# Nanobody variants against an anti-sigma factor antagonist

The target is an anti-sigma factor antagonist from the PVC group.

Target sequence: MEVDVADRRNDNSLTVTSRPQGQAMVVTPVGDVDLTASPLLRQELKKVQGARPGRIIVDLGQVGYMDSSGLATLVEAMQQARKTGARIVLCALTSRVRSIIEIARLDSVFVIAGTVDESLTA

Starting nanobody, numbered sequentially along the chain: EVQLVESGGGLVQPGGSLRLSCAASGFDFEYAFMSWVRQAPGKGLEWIGRILGPELTTYNPSLQSLVTISRDNSKNTLYLQMNSLRAEDTATYYCAREDIHRGVLDYWGQGTTVTVSS

Computed backbone of the complex, before any changes:
Amino acid sequence: MEVDVADRRNDNSLTVTSRPQGQAMVVTPVGDVDLTASPLLRQELKKVQGARPGRIIVDLGQVGYMDSSGLATLVEAMQQARKTGARIVLCALTSRVRSIIEIARLDSVFVIAGTVDESLTA
Amino acid sequence: EVQLVESGGGLVQPGGSLRLSCAASGFDFEYAFMSWVRQAPGKGLEWIGRILGPELTTYNPSLQSLVTISRDNSKNTLYLQMNSLRAEDTATYYCAREDIHRGVLDYWGQGTTVTVSS
């Protein structure tokens, strides 16, 4: 990666998209979820939750790293889902993100599945 | 620099209540995962509970009926409410920040002492 005067490179940051699948909305972050990037995930989750889906699936398969801001964002989304009667499922965790969640002792707090397909009924 | 300063300790009668505060500075308190820990005289450390994100708390099961952990992010302050205090709750109470990547408490306050005595 390079930085020059015309390029204030922190643009390898997170991208977040969402799509319907079955009765769920699937939110797909791609990249690291850290302090500078977590607002993007938060914003997409708020948008998806505003549509009041019964199920939200967060596909973490392309997330290589997460810090406490990323974890807090997921906790906030889970708490909001509980308030609206929606279910939130995390899936496809990379080995590093799974380890971070387990070390932080959040693996029993979240509903976790292996794949998006499994998350539709989890 | 990271600083955690507990306050609110003191002498309280059995059956009483007490609220401890932990003033935090030098880090992004809003996103930090925080714990309360206590140490009775001559005893080891006893974890009380933790707060995760805005509202999610988990507690040591032996203490959960006696304690409530809360936070006020606008004041960078962590709280511990204790009720129905007994002599065995006499301890120094510490707040601590979690290092979620190492699974340890990496910064501690100096502690505040609670004495439950008639």

All structures and binding outcomes here are computed, and none has been measured in an experiment.

## 1. H101L/G103L

In the binder's CDR3, H101 rests against target Y65, D67 and I100, while G103 grazes target I103. With leucine at both positions, the variant comes out behind the starting design in the prediction. It has no reliable modelled pose, and neither mutation can be singled out.

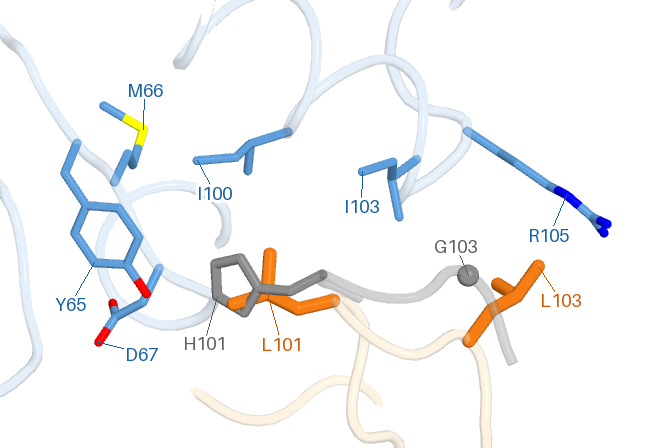
H101L/G103L beside target Y65, D67, I100 and I103, with old side chains gray, new ones orange and target residues blue. In every panel, a dashed line is a polar contact in that particular model; only those that persist from model to model count as bonds in the text.

## 2. P54R/H101Y

This variant pairs tyrosine at binder position 101 with arginine in place of CDR2's P54, which lies against target E76. The prediction puts it behind the starting design, which remains the current lead. Arginine could in principle pair with the glutamate, but there is no dependable pose to show whether it does.

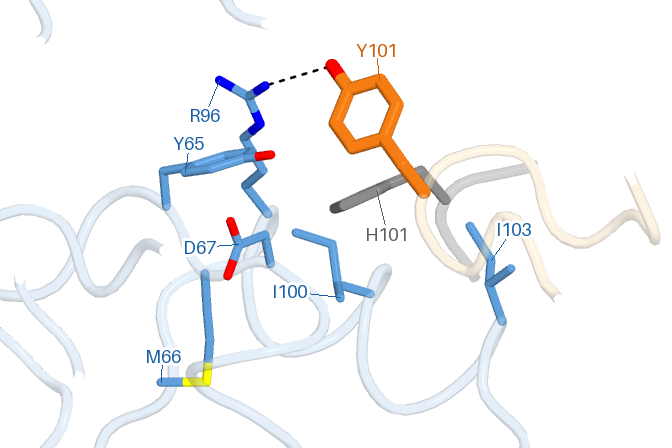
H101Y near target Y65, M66, D67 and I100.

## 3. L56F

Binder L56, in CDR2, touches the target's helical residues V75 and V109. Phenylalanine comes out ahead in the prediction, and this variant becomes the current lead.

The ring keeps both valines and also reaches target M78 and Q79, while binder F33 gains a contact with target S68. The larger side chain probably covers a mostly hydrophobic patch that leucine only partly fills.

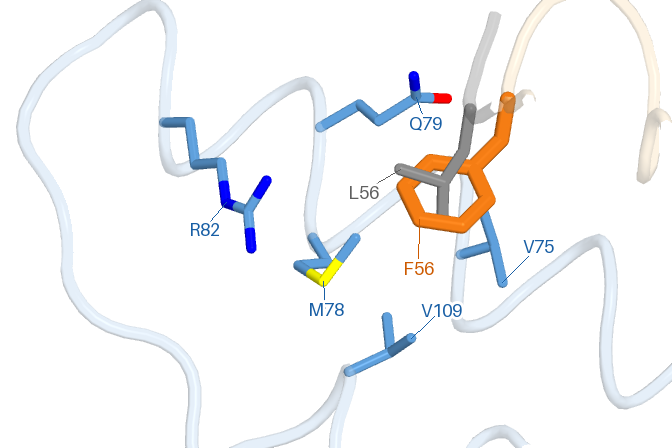
L56F among target V75, M78, Q79 and V109.

## 4. H101G

In the current lead, binder H101 keeps its earlier contacts and hydrogen-bonds to target Y65 and the backbone of M66. Removing its side chain leaves the variant far behind in the prediction, with no trustworthy pose. The histidine likely anchors CDR3 to this target loop, although glycine's flexibility may add to the cost.

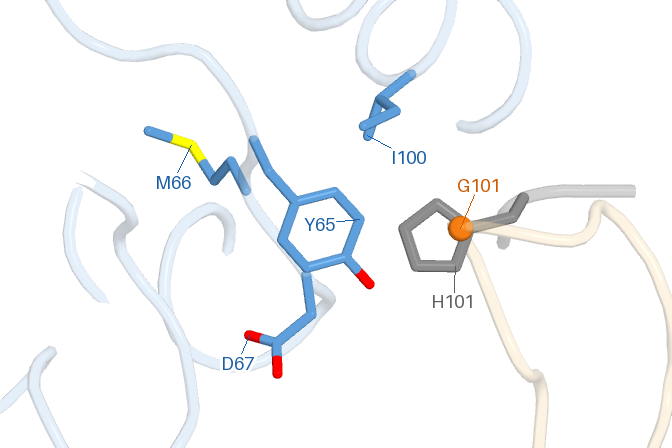
H101G beside target Y65, M66, D67 and I100.

## 5. Y31D/H101L

Binder Y31, in CDR1, lies against target L35, S69 and A72 and makes a backbone hydrogen bond to S68. Here it becomes aspartate, while the hydrogen-bonding H101 of CDR3 becomes leucine. The pair comes out far behind in the prediction and cannot be placed with confidence. Plausibly, aspartate brings charge to a partly nonpolar surface while leucine forfeits the histidine's polar bonds.

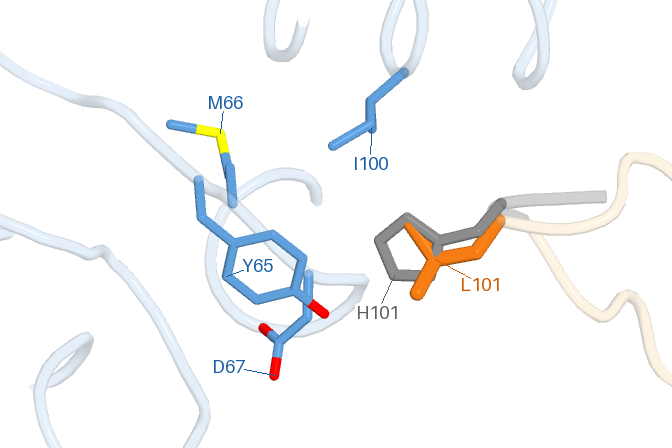
H101L with target Y65, M66, D67 and I100.

## 6. D28P/T58Q

Binder D28, in CDR1, touches target L35, and T58, in CDR2, has no consistent partner. This variant comes out far ahead in the prediction, so both mutations join L56F in the current lead.

P28 still meets target L35, and Q58 only brushes target R105 and V109, which hardly explains so large a gain. Proline may stiffen CDR1 and suit a leucine neighbour better than aspartate does, but the credit cannot be divided between the mutations.

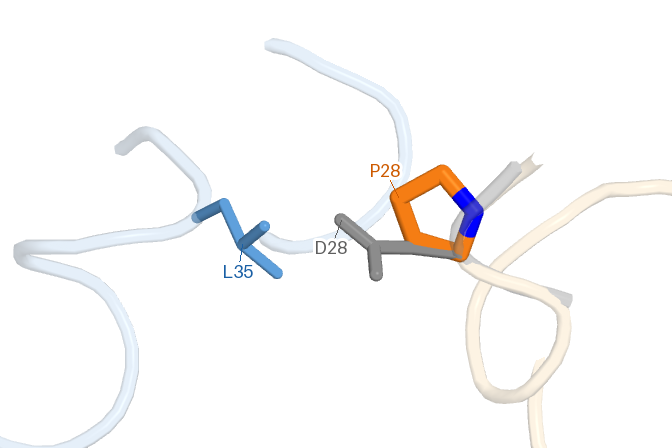
D28P next to target L35.

## 7. F33Y/I100V

Binder F33, in CDR1, contacts target S68, L71 and L106, and the binder's own I100, in CDR3, contacts target D67 and S68. In the prediction, the double mutation falls far behind the current lead.

Y33 makes only faint contact with target L71, A104 and L106, while V100 sits against target S68 and L71. The added hydroxyl may fit poorly among the leucines, though this variant alone cannot separate that from the shorter side chain in CDR3.

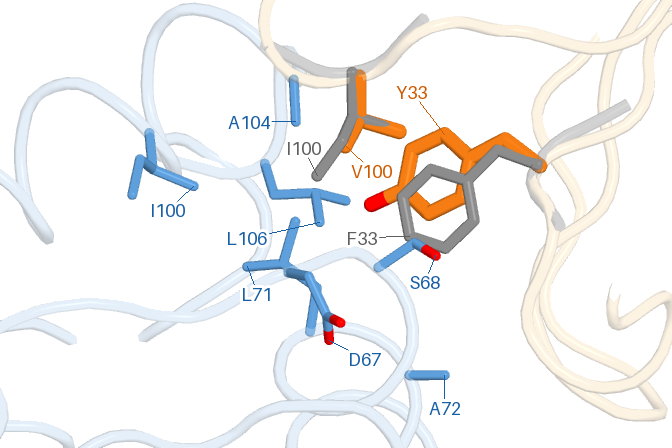
F33Y/I100V near target S68, L71, A104 and L106.

## 8. F33P/R50G

Binder F33, beside target L71 and L106, now changes together with CDR2's R50, which hydrogen-bonds to the backbone of target A104 despite the like charge of R105 nearby. The result is far behind in the prediction, and no convincing pose emerges. Lost side-chain contacts could be responsible, as could the effects of proline and glycine on loop shape.

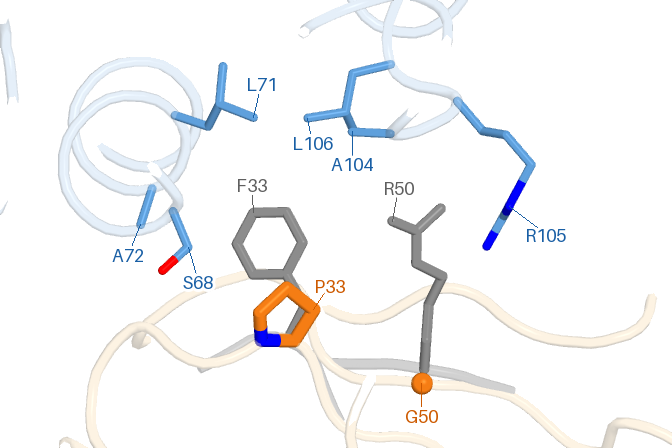
F33P/R50G, laid onto the earlier design's pose, near target L71, A104, R105 and L106.

## 9. F33M/P54A

Methionine replaces the binder's F33 ring at target S68, L71 and L106, and alanine replaces P54 at target E76. The variant comes out ahead in the prediction, and both mutations are carried forward.

The new residues touch only lightly, M33 at target S68 and L106 and A54 at target E76. However, binder L52 gains contacts with target L71 and A72, and binder R50 adds a hydrogen bond to the backbone of target R105. Together the mutations may let CDR2 settle more closely.

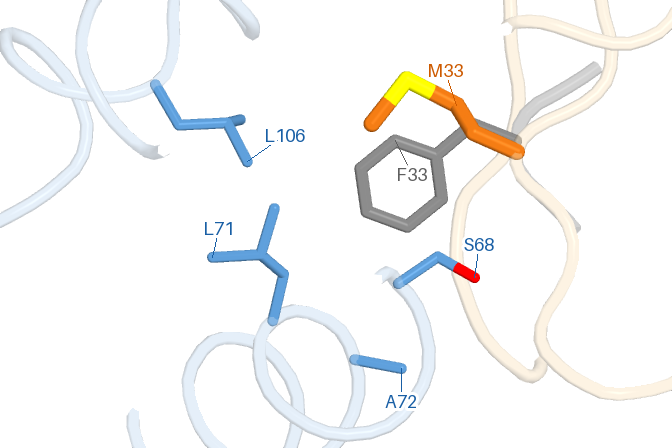
F33M among target S68, L71, A72 and L106.

## 10. R50N/G53L

Binder R50 now bonds to the backbone of target A104 and R105, while G53, also in CDR2, skims target A72 and E76. Mutating both puts the variant behind in the prediction.

L53 lies against target A72, V75 and E76, but N50 loses the arginine's bonds. New hydrogen bonds appear elsewhere, yet binder E55 loses its salt bridge to target K83, and binder L52 and F56 lose target V75 and M78, respectively. CDR2 seems to shift, giving up more than it gains.

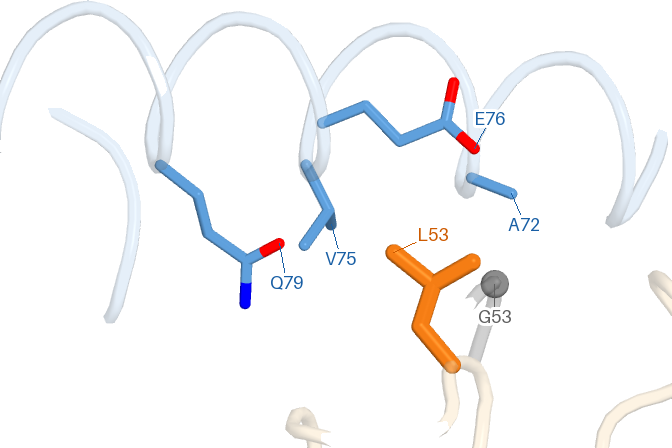
G53L beside target A72, V75, E76 and Q79.

## 11. Y31N/A32Q

In the current lead, binder Y31 spans target L35, R42, S69 and A72 and hydrogen-bonds to R42, while its neighbour A32 just reaches target S68. This variant comes out behind in the prediction.

N31 retains target S69, A72 and the backbone bond to S68, but loses L35 and R42. Q32 adds no new partner, so the tyrosine's lost reach is a plausible cause.

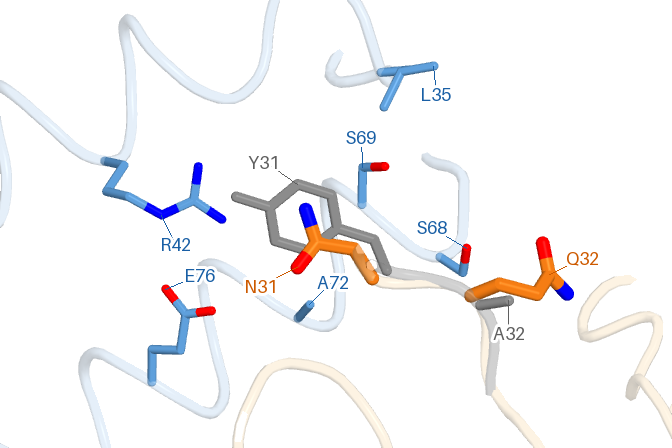
Y31N/A32Q near target L35, R42, S68, S69 and A72.

## 12. Y31D/H101G

These mutations remove the binder's tyrosine from target L35 and R42, and its histidine from the target loop around Y65. The prediction places the variant far behind.

D31 keeps only target S69 and the backbone bond to S68, and G101 has just a glancing contact with target I103. The loss probably reflects weakening in both CDR1 and CDR3, although H101G alone is already very costly in variant 4.

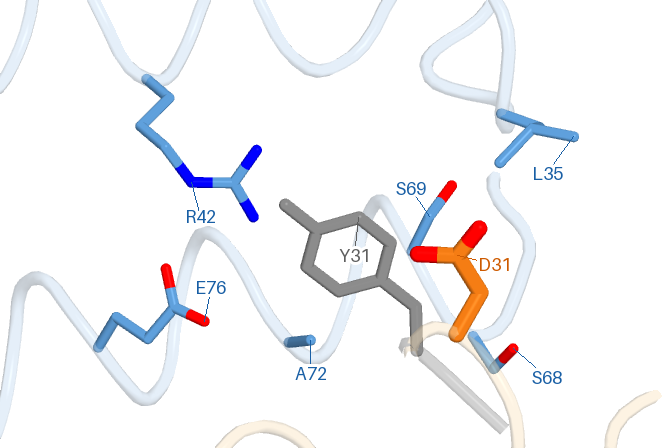
Y31D with target L35, R42, S68 and S69.

## 13. I100L

Binder I100 sits against target D67, S68 and L71. Its isomer leucine comes out far behind in the prediction.

L100 keeps those partners and adds target I100 and A104, while the hydrogen bond to the backbone of target R105 passes from binder R50 to Q58. These contacts do not account for the size of the drop. The site may prefer a side chain that branches at the beta carbon, as isoleucine does.

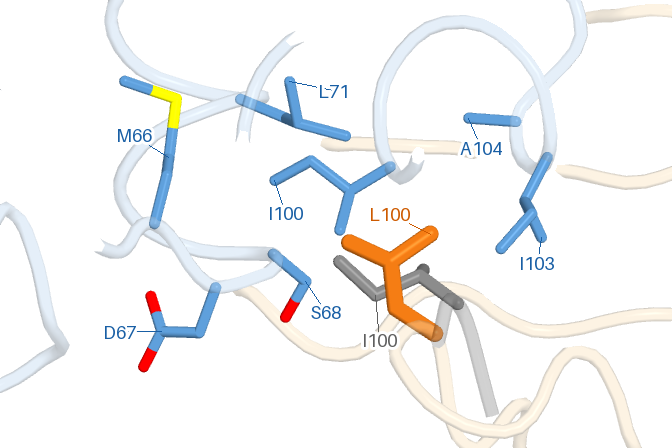
Binder I100L among target D67, S68, L71, I100 and A104.

## 14. P28Y/H101Q

Binder P28 touches target L35, and binder H101 holds the target loop from Y65 to D67. With tyrosine and glutamine in their places, the variant lands behind in the prediction.

Y28 still meets target L35. Q101 preserves the hydrogen bonds to target Y65 and the M66 backbone but loses contact with D67. The cost may come from giving up histidine's flat ring, proline's rigidity, or both.

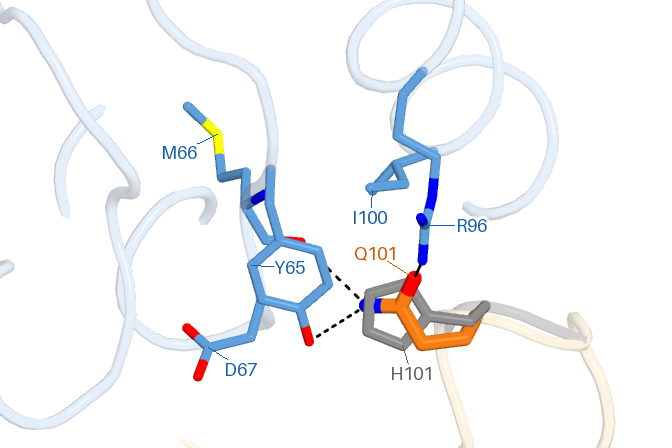
H101Q beside target Y65, M66, D67 and I100.

## 15. I100V

Binder I100, at target D67, S68 and L71, is shortened by one carbon. The variant comes out about level in the prediction, and the current lead stays.

V100 keeps target S68 and L71 and lets go of D67. Valine is also beta-branched, which supports the idea that shape matters here. It also points to F33Y as the likelier problem in variant 7, though the background differs.

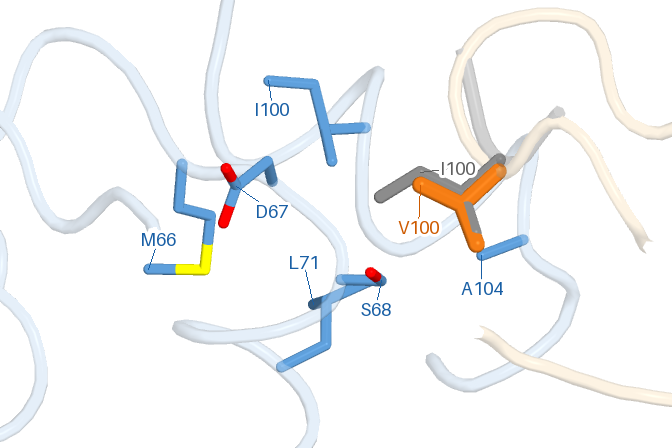
Binder I100V near target D67, S68 and L71.

## 16. I100Y

Tyrosine now replaces the same binder isoleucine against target D67, S68 and L71. This variant finishes far behind in the prediction.

Y100 hydrogen-bonds to target Y65 and the S68 backbone and reaches target I100, but it loses L71. The salt bridge from binder E55 to target K83 also disappears. The ring is probably too bulky to fit without disturbing the wider interface.

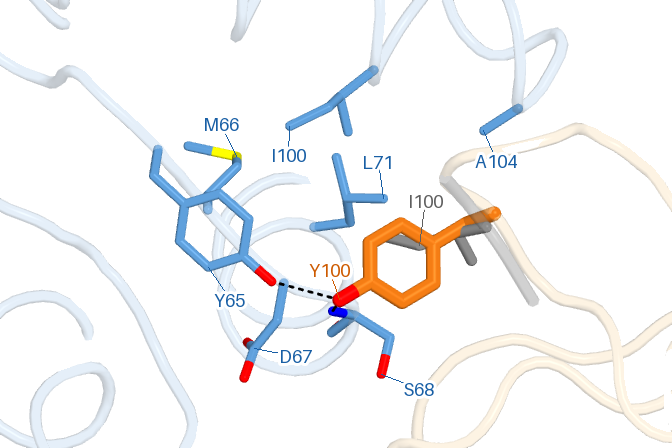
Binder I100Y among target Y65, D67, S68, L71 and I100.

## What this target wants from a binder

The best design overall is variant 9, which carries D28P/F33M/P54A/L56F/T58Q. It comes out far ahead of the start in the prediction, with a confidently modelled interface.

Final sequence: EVQLVESGGGLVQPGGSLRLSCAASGFPFEYAMMSWVRQAPGKGLEWIGRILGAEFTQYNPSLQSLVTISRDNSKNTLYLQMNSLRAEDTATYYCAREDIHRGVLDYWGQGTTVTVSS

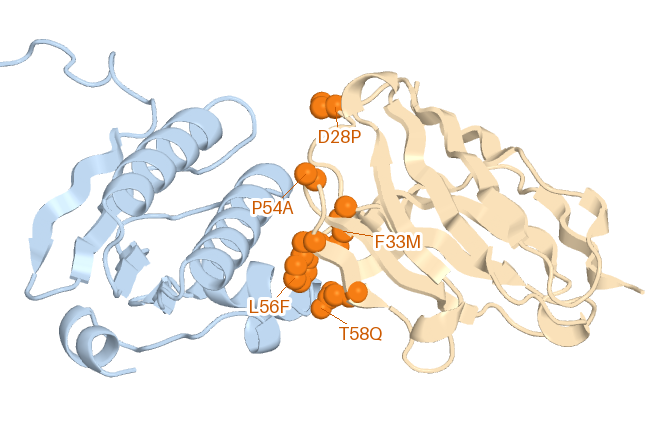
The whole final complex, with the target pale blue, the binder pale orange and side chains that differ from the start as orange spheres.

The predictions favor hydrophobic cover for the target's helical face, with binder L52 against L71, A72 and V75, and an aromatic F56 across target V75, M78, Q79, L106 and V109. Polar anchors surround this patch. Binder Y31 reaches target L35 and bonds to R42, binder H101 bonds to target Y65 and the M66 backbone, binder R50 holds the target backbone at A104 and R105, and binder E55 pairs with target K83.

At binder position 100, the predictions favor beta-branched isoleucine or valine. They support P28 with Q58, and M33 with A54, only as pairs. They argue against stripping the side chain from binder H101, and against leucine or tyrosine at position 100, despite the new contacts those make. Variants that shorten binder Y31 or R50, or put tyrosine or proline at position 33, also fall behind, though always in the company of a second mutation.